# Tuning a minibinder against a Pasteurellaceae DNA ligase

The target was a DNA ligase from the Pasteurellaceae, an enzyme that seals breaks in the DNA backbone. The sequence used may represent only one domain of the protein.

Target sequence: MRHFVYMNWHKEVSAYSLENYKENEDYFIGYVSQKKRVITFRKDRIIKEFVNFDDAQHYAENLPEEIFIQFDQKLNAIKHIPSKPIQHPLTFCFTGFSKAQKQALIDLTIQVGLRAIQDVTSKCDYLVMCENSKTIGPSKRAKAESLGVKLIFENQFFHLIETGEIPQ

Starting minibinder, 68 residues: QYDWANFKSGPAELAAMIGRIAVRAYEEDDPAAEAELRRRYEEATDPDEKRFSKIFLRILRTLQEARQ

Predicted complex (target, then binder):
């Protein structure tokens, strides 16, 4: 089990405990009990490791401004992407949109660092539905449900992008 | 919460920041957010910032037109 202080891409600093993890050159990937899911962490965003969670949490809550600035500057100096691409657990498919809308949503998804696919497959985490086209054929809905693909509307998709809140 | 930092670095962080401005402009009908996006496109000297601002302006316009 590892305990560390981590800076996310919003420049928010938090403590994490990671169990049953695996790693490669650039990442730790493991279960985070506070989040009740597996999360991937960039090694270059770990500020400091600790022997227990309470120490990590105390450090994160009392992070000296000097350390924050120094770490942020180090990250800004690194423009090169790590040798392996970051895996994104959230993949989207879009249905009920015009061709122009669908392309814009796909472009938006890719540009913000998420994944988009053309067809509903087992690799898809969410099927995003157009609010103006609320009638999804029973076969598409049944296919999404059988593959474990969650159905959300476009406003839930935008909320996720804006806030990071995962749609239920 | 989705932790975006686990999946982004470098230019992707810039693109995500600009993308959130575009989403705010669209979802909240926020003219200040749209103005900020236009300002970044017009004034940016960084080629990546200018490119992302242009891309997200196009995406924003397409989504707004479809809302009509």
């Amino acid at each position: 089990m590892r305990h560390f202080v981590y800076m996310n891409w919003h420049k928010e600093v938090s403590a994490y405990s990671l169990e049953n993890y695996k790693e490669n050159e650039d990442y730790f990937i493991g279960y985070v009990s506070q989040k009740k899911r597996v999360i991937t962490f960039r090694k270059d965003r770990i500020i400091k490791e600790f022997v227990n969670f309470d120490d990590a949490q105390h450090y994160a809550e009392n992070l000296p401004e000097e350390i924050f600035i120094q770490f942020d500057q180090k990250l800004n100096a690194i423009k090169h992407i790590p040798s392996k691409p970051i895996q994104h657990p959230l993949t989207f498919c879009f249905t009920g949109f015009s061709k122009a809308q669908k392309q814009a949503l796909i472009d938006l998804t890719i540009q913000v660092g998420l994944r988009a696919i053309q067809d509903v497959t087992s690799k898809c985490d969410y099927l995003v539905m157009c609010e103006n086209s609320k009638t999804i054929g029973p076969s598409k809905r049944a296919k999404a449900e059988s593959l474990g693909v969650k159905l959300i509307f476009e406003n839930q998709f935008f909320h996720l992008i804006e806030t990071g809140e995962i749609p239920q | 919460q989705y932790d975006w930092a686990n999946f982004k670095s470098g230019p992707a962080e810039l693109a995500a920041m600009i993308g959130r401005i575009a989403v705010r402009a669209y979802e909240e009908d926020d003219p200040a957010a749209e103005a900020e996006l236009r300002r970044r496109y017009e004034e940016a000297t960084d080629p990546d910032e200018k490119r992302f601002s242009k891309i997200f302006l196009r995406i924003l316009r397409t989504l707004q037109e479809a809302r009509q």

The site centred on two helical stretches of the target, Ala100 to Val112 and Glu154 to Thr163, with Leu90, Leu114 and Gly164 in nearby loops. It was largely hydrophobic but included the acidic Asp107 and Glu162. The binder met it with its N-terminal loop and helices 1 and 3.

All structures and outcomes were computed rather than measured, with each effect judged by comparing predicted interfaces. Every round modified the current lead, the best design up to that point.

## Round 1: F56Y

F56Y was predicted to weaken binding greatly. In binder helix 3, Phe56 had rested against the target's Leu108, Gln111 and Val112, whereas the tyrosine variant could not be placed reliably. Tyrosine adds only a hydroxyl, so this spot may have had little room for extra bulk or a buried polar group. The starting design remained the lead.

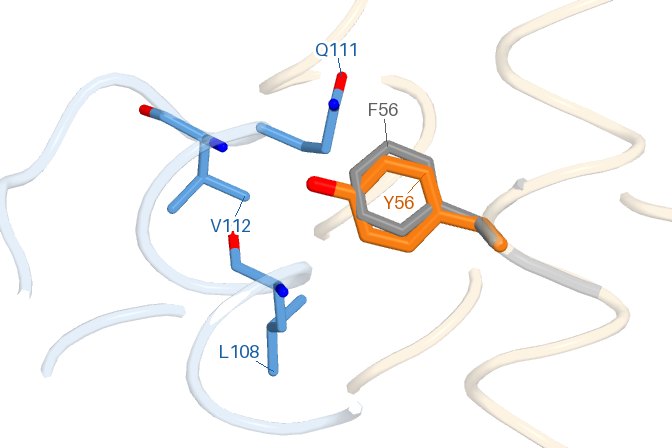
F56Y on the earlier pose beside target Leu108, Gln111 and Val112, with the old side chain gray, the new one orange and target residues blue. The close-ups each come from a single predicted structure, whose polar contacts are dashed; the text goes by what most predictions agree on, which may be fewer bonds.

## Round 2: E27R

E27R scored above the starting design and became the current lead. Glu27, in binder helix 1, had touched target Phe158. Arginine instead lay against target His159 and formed a salt bridge with Glu162. Reversing the charge beside this acidic target residue probably accounted for the gain.

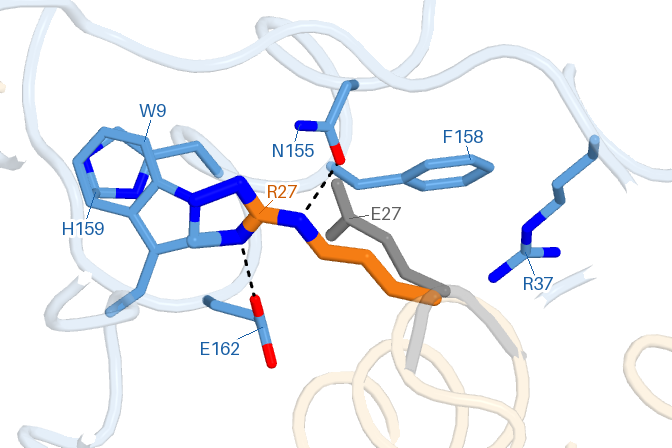
E27R with target Phe158, His159 and Glu162.

## Round 3: L63V

With L63V, the design scored far below the current lead. Leu63 of binder helix 3 had contacted target Ala104 and Leu105, and no dependable binding pose emerged with valine. The shorter, beta-branched side chain may have fallen short of that surface, and it also suits helices less well.

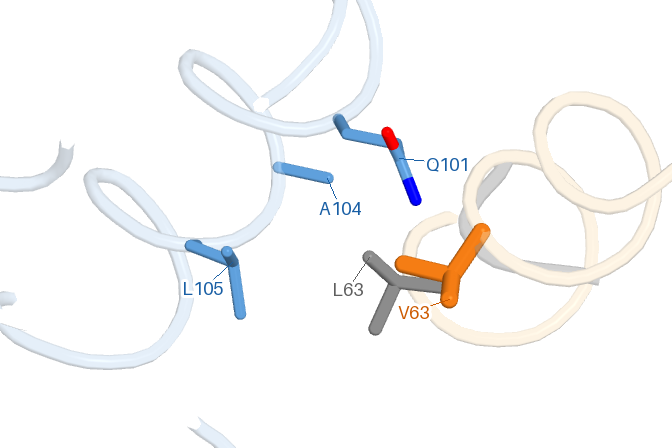
L63V on the earlier pose, near target Gln101, Ala104 and Leu105.

## Round 4: R24H+A66L

R24H+A66L left predicted binding about the same and was not kept. In binder helix 1, Arg24 had formed a salt bridge with target Glu12, while histidine hydrogen-bonded to target Glu162. In helix 3, Leu66 kept alanine's contact with target Gln101 and added Ala100. However, binder Ile59 and Thr62 both lost target Ala104, and Thr62 also lost Ala100, so gains and losses may have cancelled.

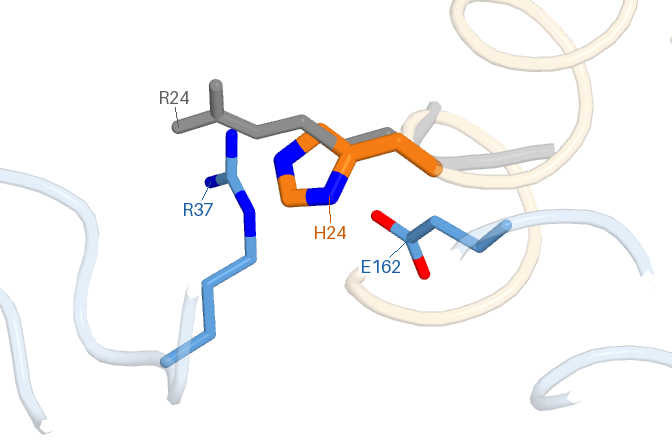
R24H with target Arg37 and Glu162.

## Round 5: W4R

W4R was predicted to weaken binding. Trp4, in the binder's N-terminal loop, had leaned on target Gly164, and with arginine the binder's placement became uncertain. A flexible, charged side chain was probably a poor substitute for a broad aromatic ring.

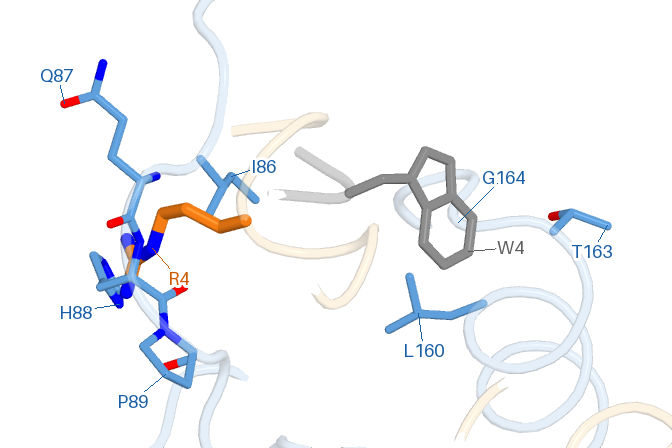
W4R on the earlier pose, near target Pro89, Leu160, Thr163 and Gly164.

## Round 6: R58K

R58K scored level with the current lead, which stayed in place. Arg58 in binder helix 3 had only grazed target Asp107, and lysine found no lasting partner. As the binder shifted, its Trp4 gained a contact with target Ile161 while its Arg20 lost one. A swap that preserved charge at the edge of the site appeared to matter little.

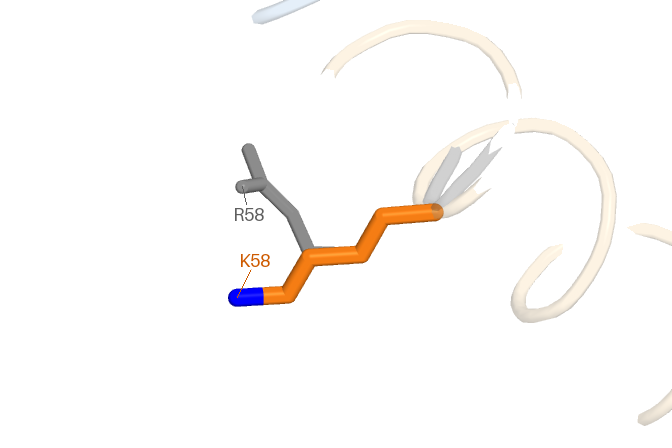
R58K, with no target residue near enough to draw.

## Round 7: L63F

Predicted binding weakened sharply with L63F. Binder Leu63 had fitted against target Ala104 and Leu105, but phenylalanine gave no trustworthy pose. Since both a smaller and a larger hydrophobic residue fared badly, this position seemed to depend on leucine's shape.

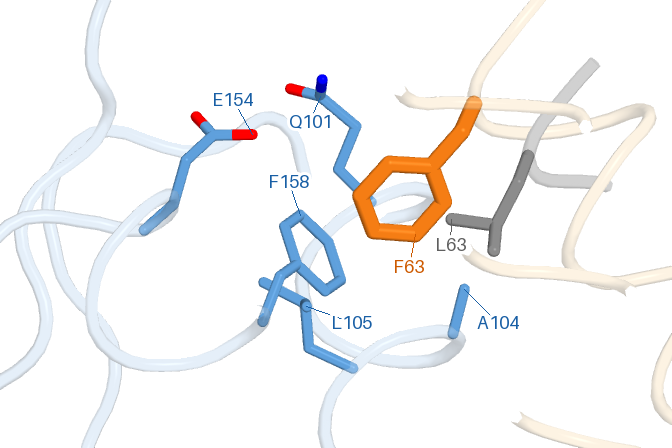
L63F among target Ala104, Leu105, Glu154 and Phe158.

## Round 8: D3L

D3L was predicted to strengthen binding and joined E27R in the current lead. Asp3, in the binder's N-terminal loop, had lacked a stable partner. Leucine nestled among target Leu90, Leu114, Leu160, Gly164 and Ile166, and its backbone hydrogen-bonded to that of Gly164.

The pose shifted, and binder Tyr2 gave up target Leu90 and Ile166. Binder Trp4 gained packing against target Ile161 and a hydrogen bond to its backbone, while binder Phe7 reached target Gly113. The likely benefit was that leucine could enter a hydrophobic patch where burying aspartate would be costly.

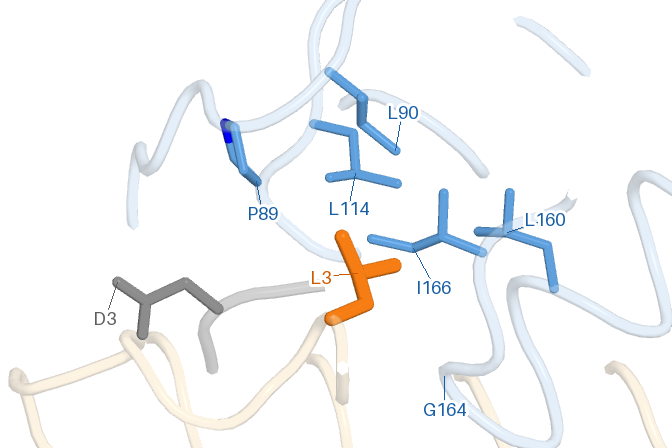
D3L with target Leu90, Leu114, Leu160, Gly164 and Ile166.

## Round 9: L14Y+R27M

L14Y+R27M, both in binder helix 1, scored below the current lead. Leu14 had touched target Tyr27 and Thr40, but tyrosine held no steady contact in the altered pose. Binder Met27 lay against target Phe158, without arginine's hydrogen bond to His159 or salt bridge to Glu162. Losing that charge pair plausibly hurt, although the effects of the two mutations could not be separated.

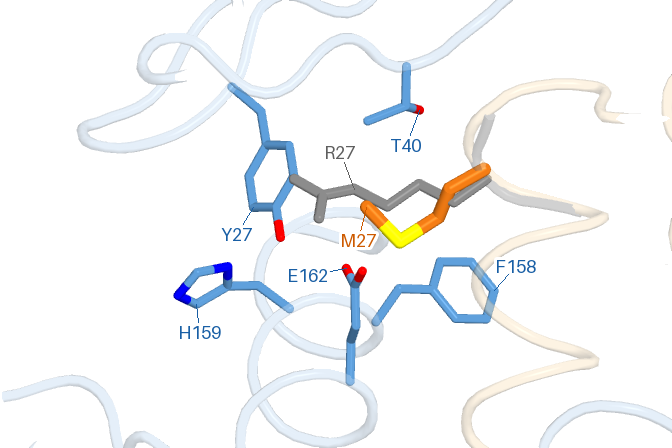
R27M with target Phe158, His159 and Glu162.

## Round 10: K8G

K8G weakened predicted binding. Lys8 in the binder's loop had merely brushed target Glu25, and glycine made no consistent contact. The binder moved, losing contacts that included its Leu3 with target Ile166. Glycine may have loosened the loop that positioned Leu3.

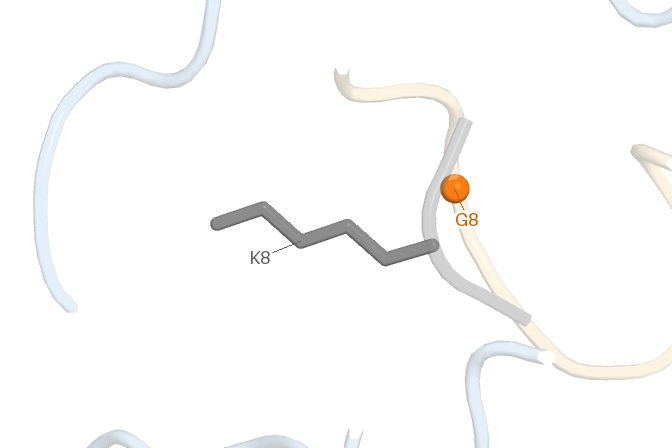
K8G, with no target residue within drawing range.

## Round 11: P11D+R20N

The pair P11D+R20N scored far below the current lead. In binder helix 1, Pro11 had contacted target Asp26, Tyr27 and Ile81, and Arg20 had stretched along target Ile161 and Glu162. The variant had no reliable pose. Repulsion from target Asp26 or asparagine's shorter reach could have contributed, but neither mutation was tested alone.

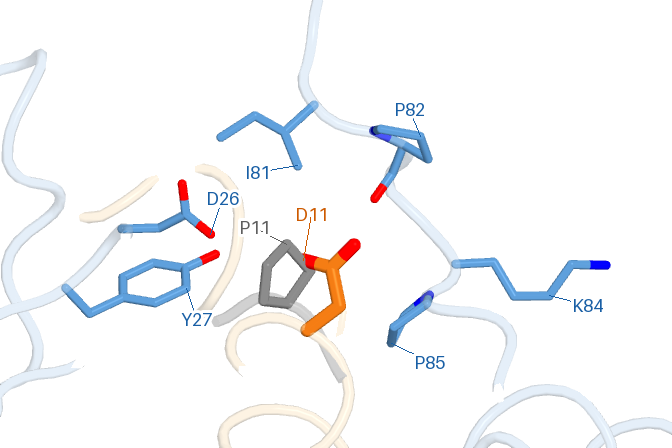
P11D on the earlier pose, near target Asp26, Tyr27 and Ile81.

## Round 12: A12S

A12S was predicted to weaken binding. Ala12 in binder helix 1 had no regular partner, while serine lightly touched target Val112 and Gly113. The pose changed, separating binder Thr45 from target Ile39 and binder Glu49 from target Thr40. The faint new contacts apparently did not compensate.

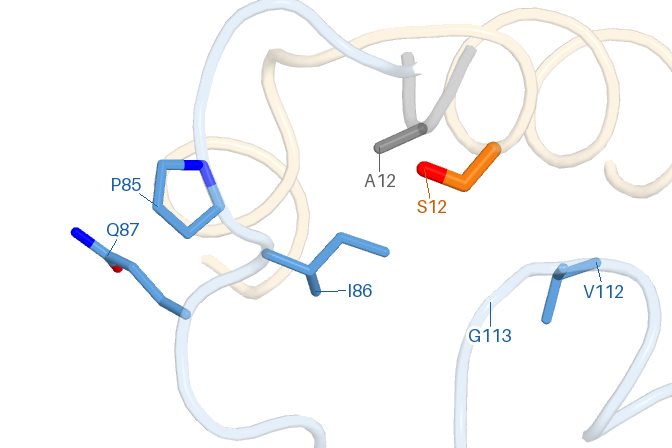
A12S with target Ile86, Gln87, Val112 and Gly113.

## Round 13: G10I

G10I scored below the current lead. At the start of binder helix 1, the backbone of Gly10 had hydrogen-bonded to target Asp26. Isoleucine kept no stable contact, and binder Leu3 and Phe7 lost target Ile166 and Gly113, respectively. A branched side chain may have disturbed the turn from loop into helix.

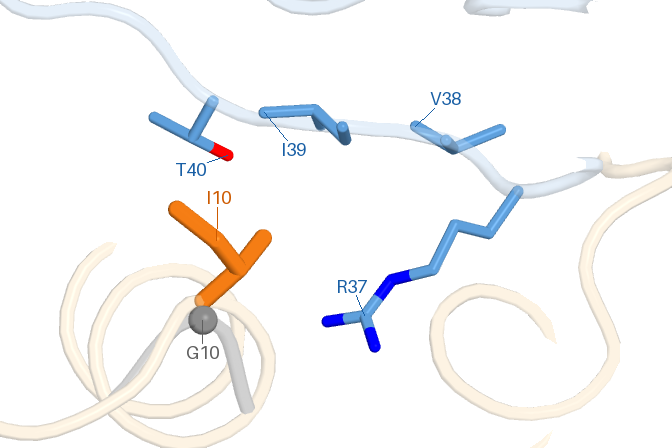
G10I with target Arg37, Val38, Ile39 and Thr40.

## Round 14: G10P

G10P was also predicted to weaken binding. Proline lost the hydrogen bond to target Asp26, and binder Phe7 again left target Gly113 as the pose moved. Both replacements restrict the backbone, suggesting that glycine's conformational freedom was useful here.

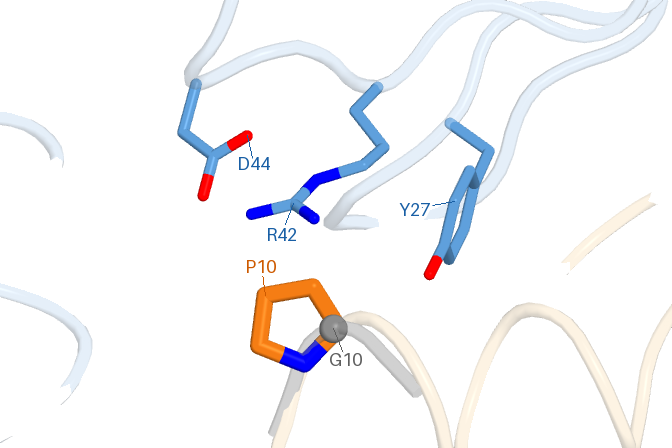
G10P with target Tyr27, Arg42 and Asp44.

## Round 15: I59N

I59N greatly weakened predicted binding. Ile59 in binder helix 3 had sat against target Ala104, Asp107 and Leu108, and the asparagine variant found no convincing placement. A polar amide was probably ill suited to covering this mostly nonpolar surface.

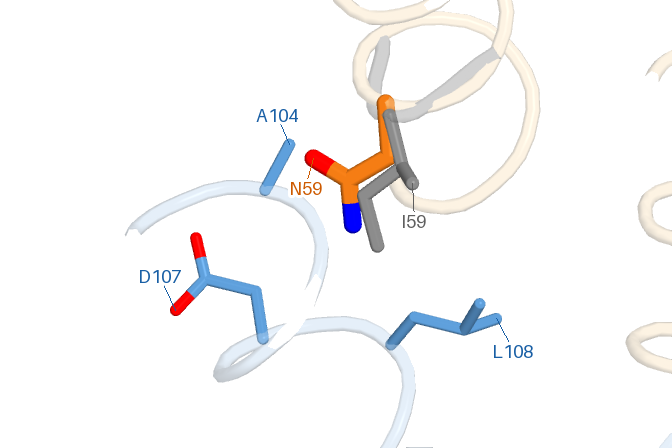
I59N on the earlier pose, beside target Ala104, Asp107 and Leu108.

## Round 16: E13D+R24M

Together, E13D+R24M scored below the current lead. In binder helix 1, Glu13 had made a salt bridge with target Lys22 and a hydrogen bond with target Asn24, and the shorter aspartate kept neither. Binder Met24 touched target Glu162, as arginine had. The binder also shifted, parting its Leu3 from target Ile166, and the decline could not be assigned to either mutation.

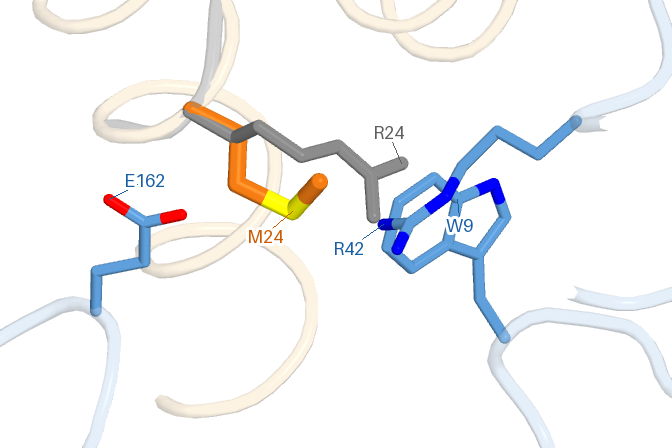
R24M with target Trp9, Arg42 and Glu162.

## Round 17: A12G+A44G

A12G+A44G was predicted to weaken binding. Position 12 in binder helix 1 had no steady contact before or after, while loop position 44 lost its backbone hydrogen bond to target Trp9. Added flexibility may have contributed to the accompanying change of pose. Glycine and serine both favor helices less than alanine does, which would also fit round 12.

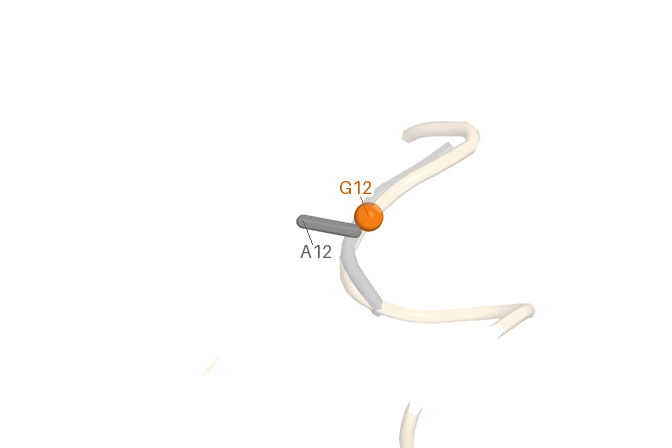
A12G, with no target residue close enough to show.

## Round 18: I55N+F56A

I55N+F56A scored above the current lead, and both mutations were carried forward. In binder helix 3, Ile55 had contacted target Gln111, and Phe56 had covered target Leu108, Gln111 and Val112. Their replacements only skimmed Gln111.

Helix 1 gained contacts instead. Binder Ala15 met target Gln111 through packing and a backbone hydrogen bond, and binder Ala16 reached target Val112. Some interactions disappeared, including the hydrogen bond from binder Trp4 to target Ile161. Removing bulk may have let helix 1 settle closer, consistent with the crowding suggested by F56Y, but the gain could be credited only to the pair.

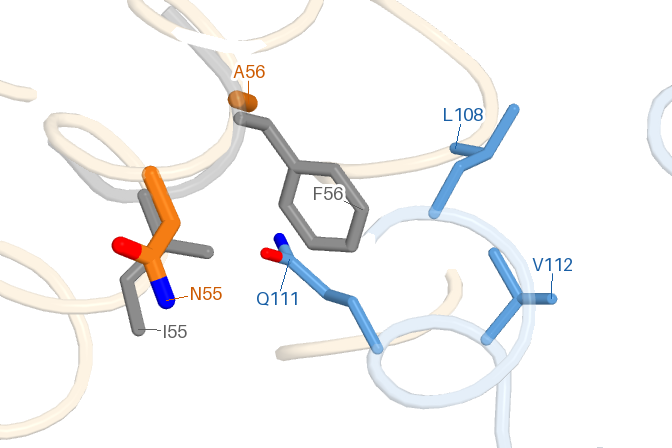
I55N+F56A with target Leu108, Gln111 and Val112.

## Round 19: D46E+R51A

D46E+R51A made no appreciable difference to predicted binding and was not retained. Neither the binder's loop position 46 nor its helix 3 position 51 engaged the target steadily, before or after. That probably explained the neutral result, despite a shift in pose.

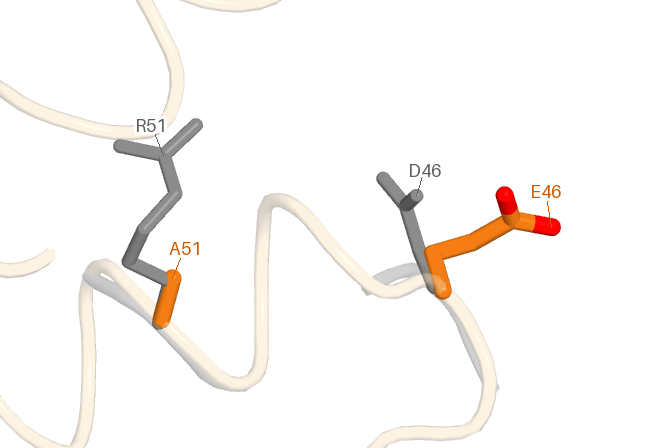
D46E+R51A, with no target residue near enough to appear.

## The best design

The best design carried D3L+E27R+I55N+F56A. It scored far above the start, and its interface was predicted with confidence.

Final sequence: QYLWANFKSGPAELAAMIGRIAVRAYREDDPAAEAELRRRYEEATDPDEKRFSKNALRILRTLQEARQ

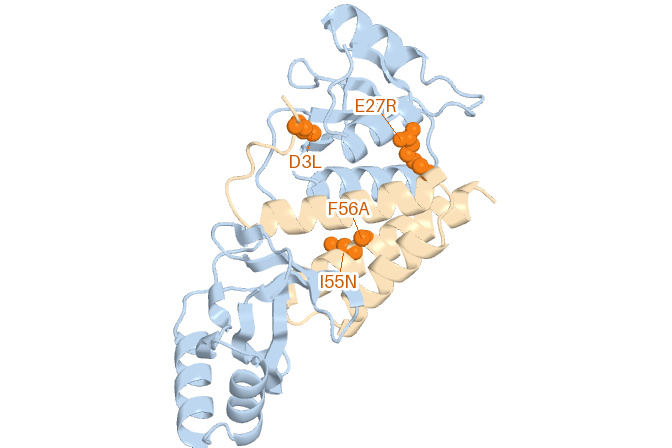
The whole final complex, with the target pale blue, the binder pale orange and side chains that differ from the start as orange spheres.

## What this target wants from a binder

The predictions favored a hydrophobic N-terminal loop on the binder. Leu3 lay against target Leu114 and Leu160 and bonded to the backbone of Gly164, while the aromatic Trp4 covered target Val112 and Ile161.

In binder helix 1, they favored a positive charge at position 27, paired with target Glu162. The small Ala15 and Ala16 sat against target Gln111 and Val112. Binder Arg20, Val23 and Tyr26 covered the area around target Phe158 and Ile161, although their individual contributions were not tested.

In binder helix 3, the predictions favored aliphatic Ile59 and Leu63 against target Ala104, Leu105 and Leu108, along with the less bulky combination of Asn55 and Ala56.

The changes most clearly disfavored were tyrosine at binder position 56, asparagine at 59, valine or phenylalanine at 63, and P11D+R20N. Arginine at 4 and the replacements tried at Lys8, Gly10 and Ala12 carried smaller predicted costs, so even residues with little direct contact were not always free to change.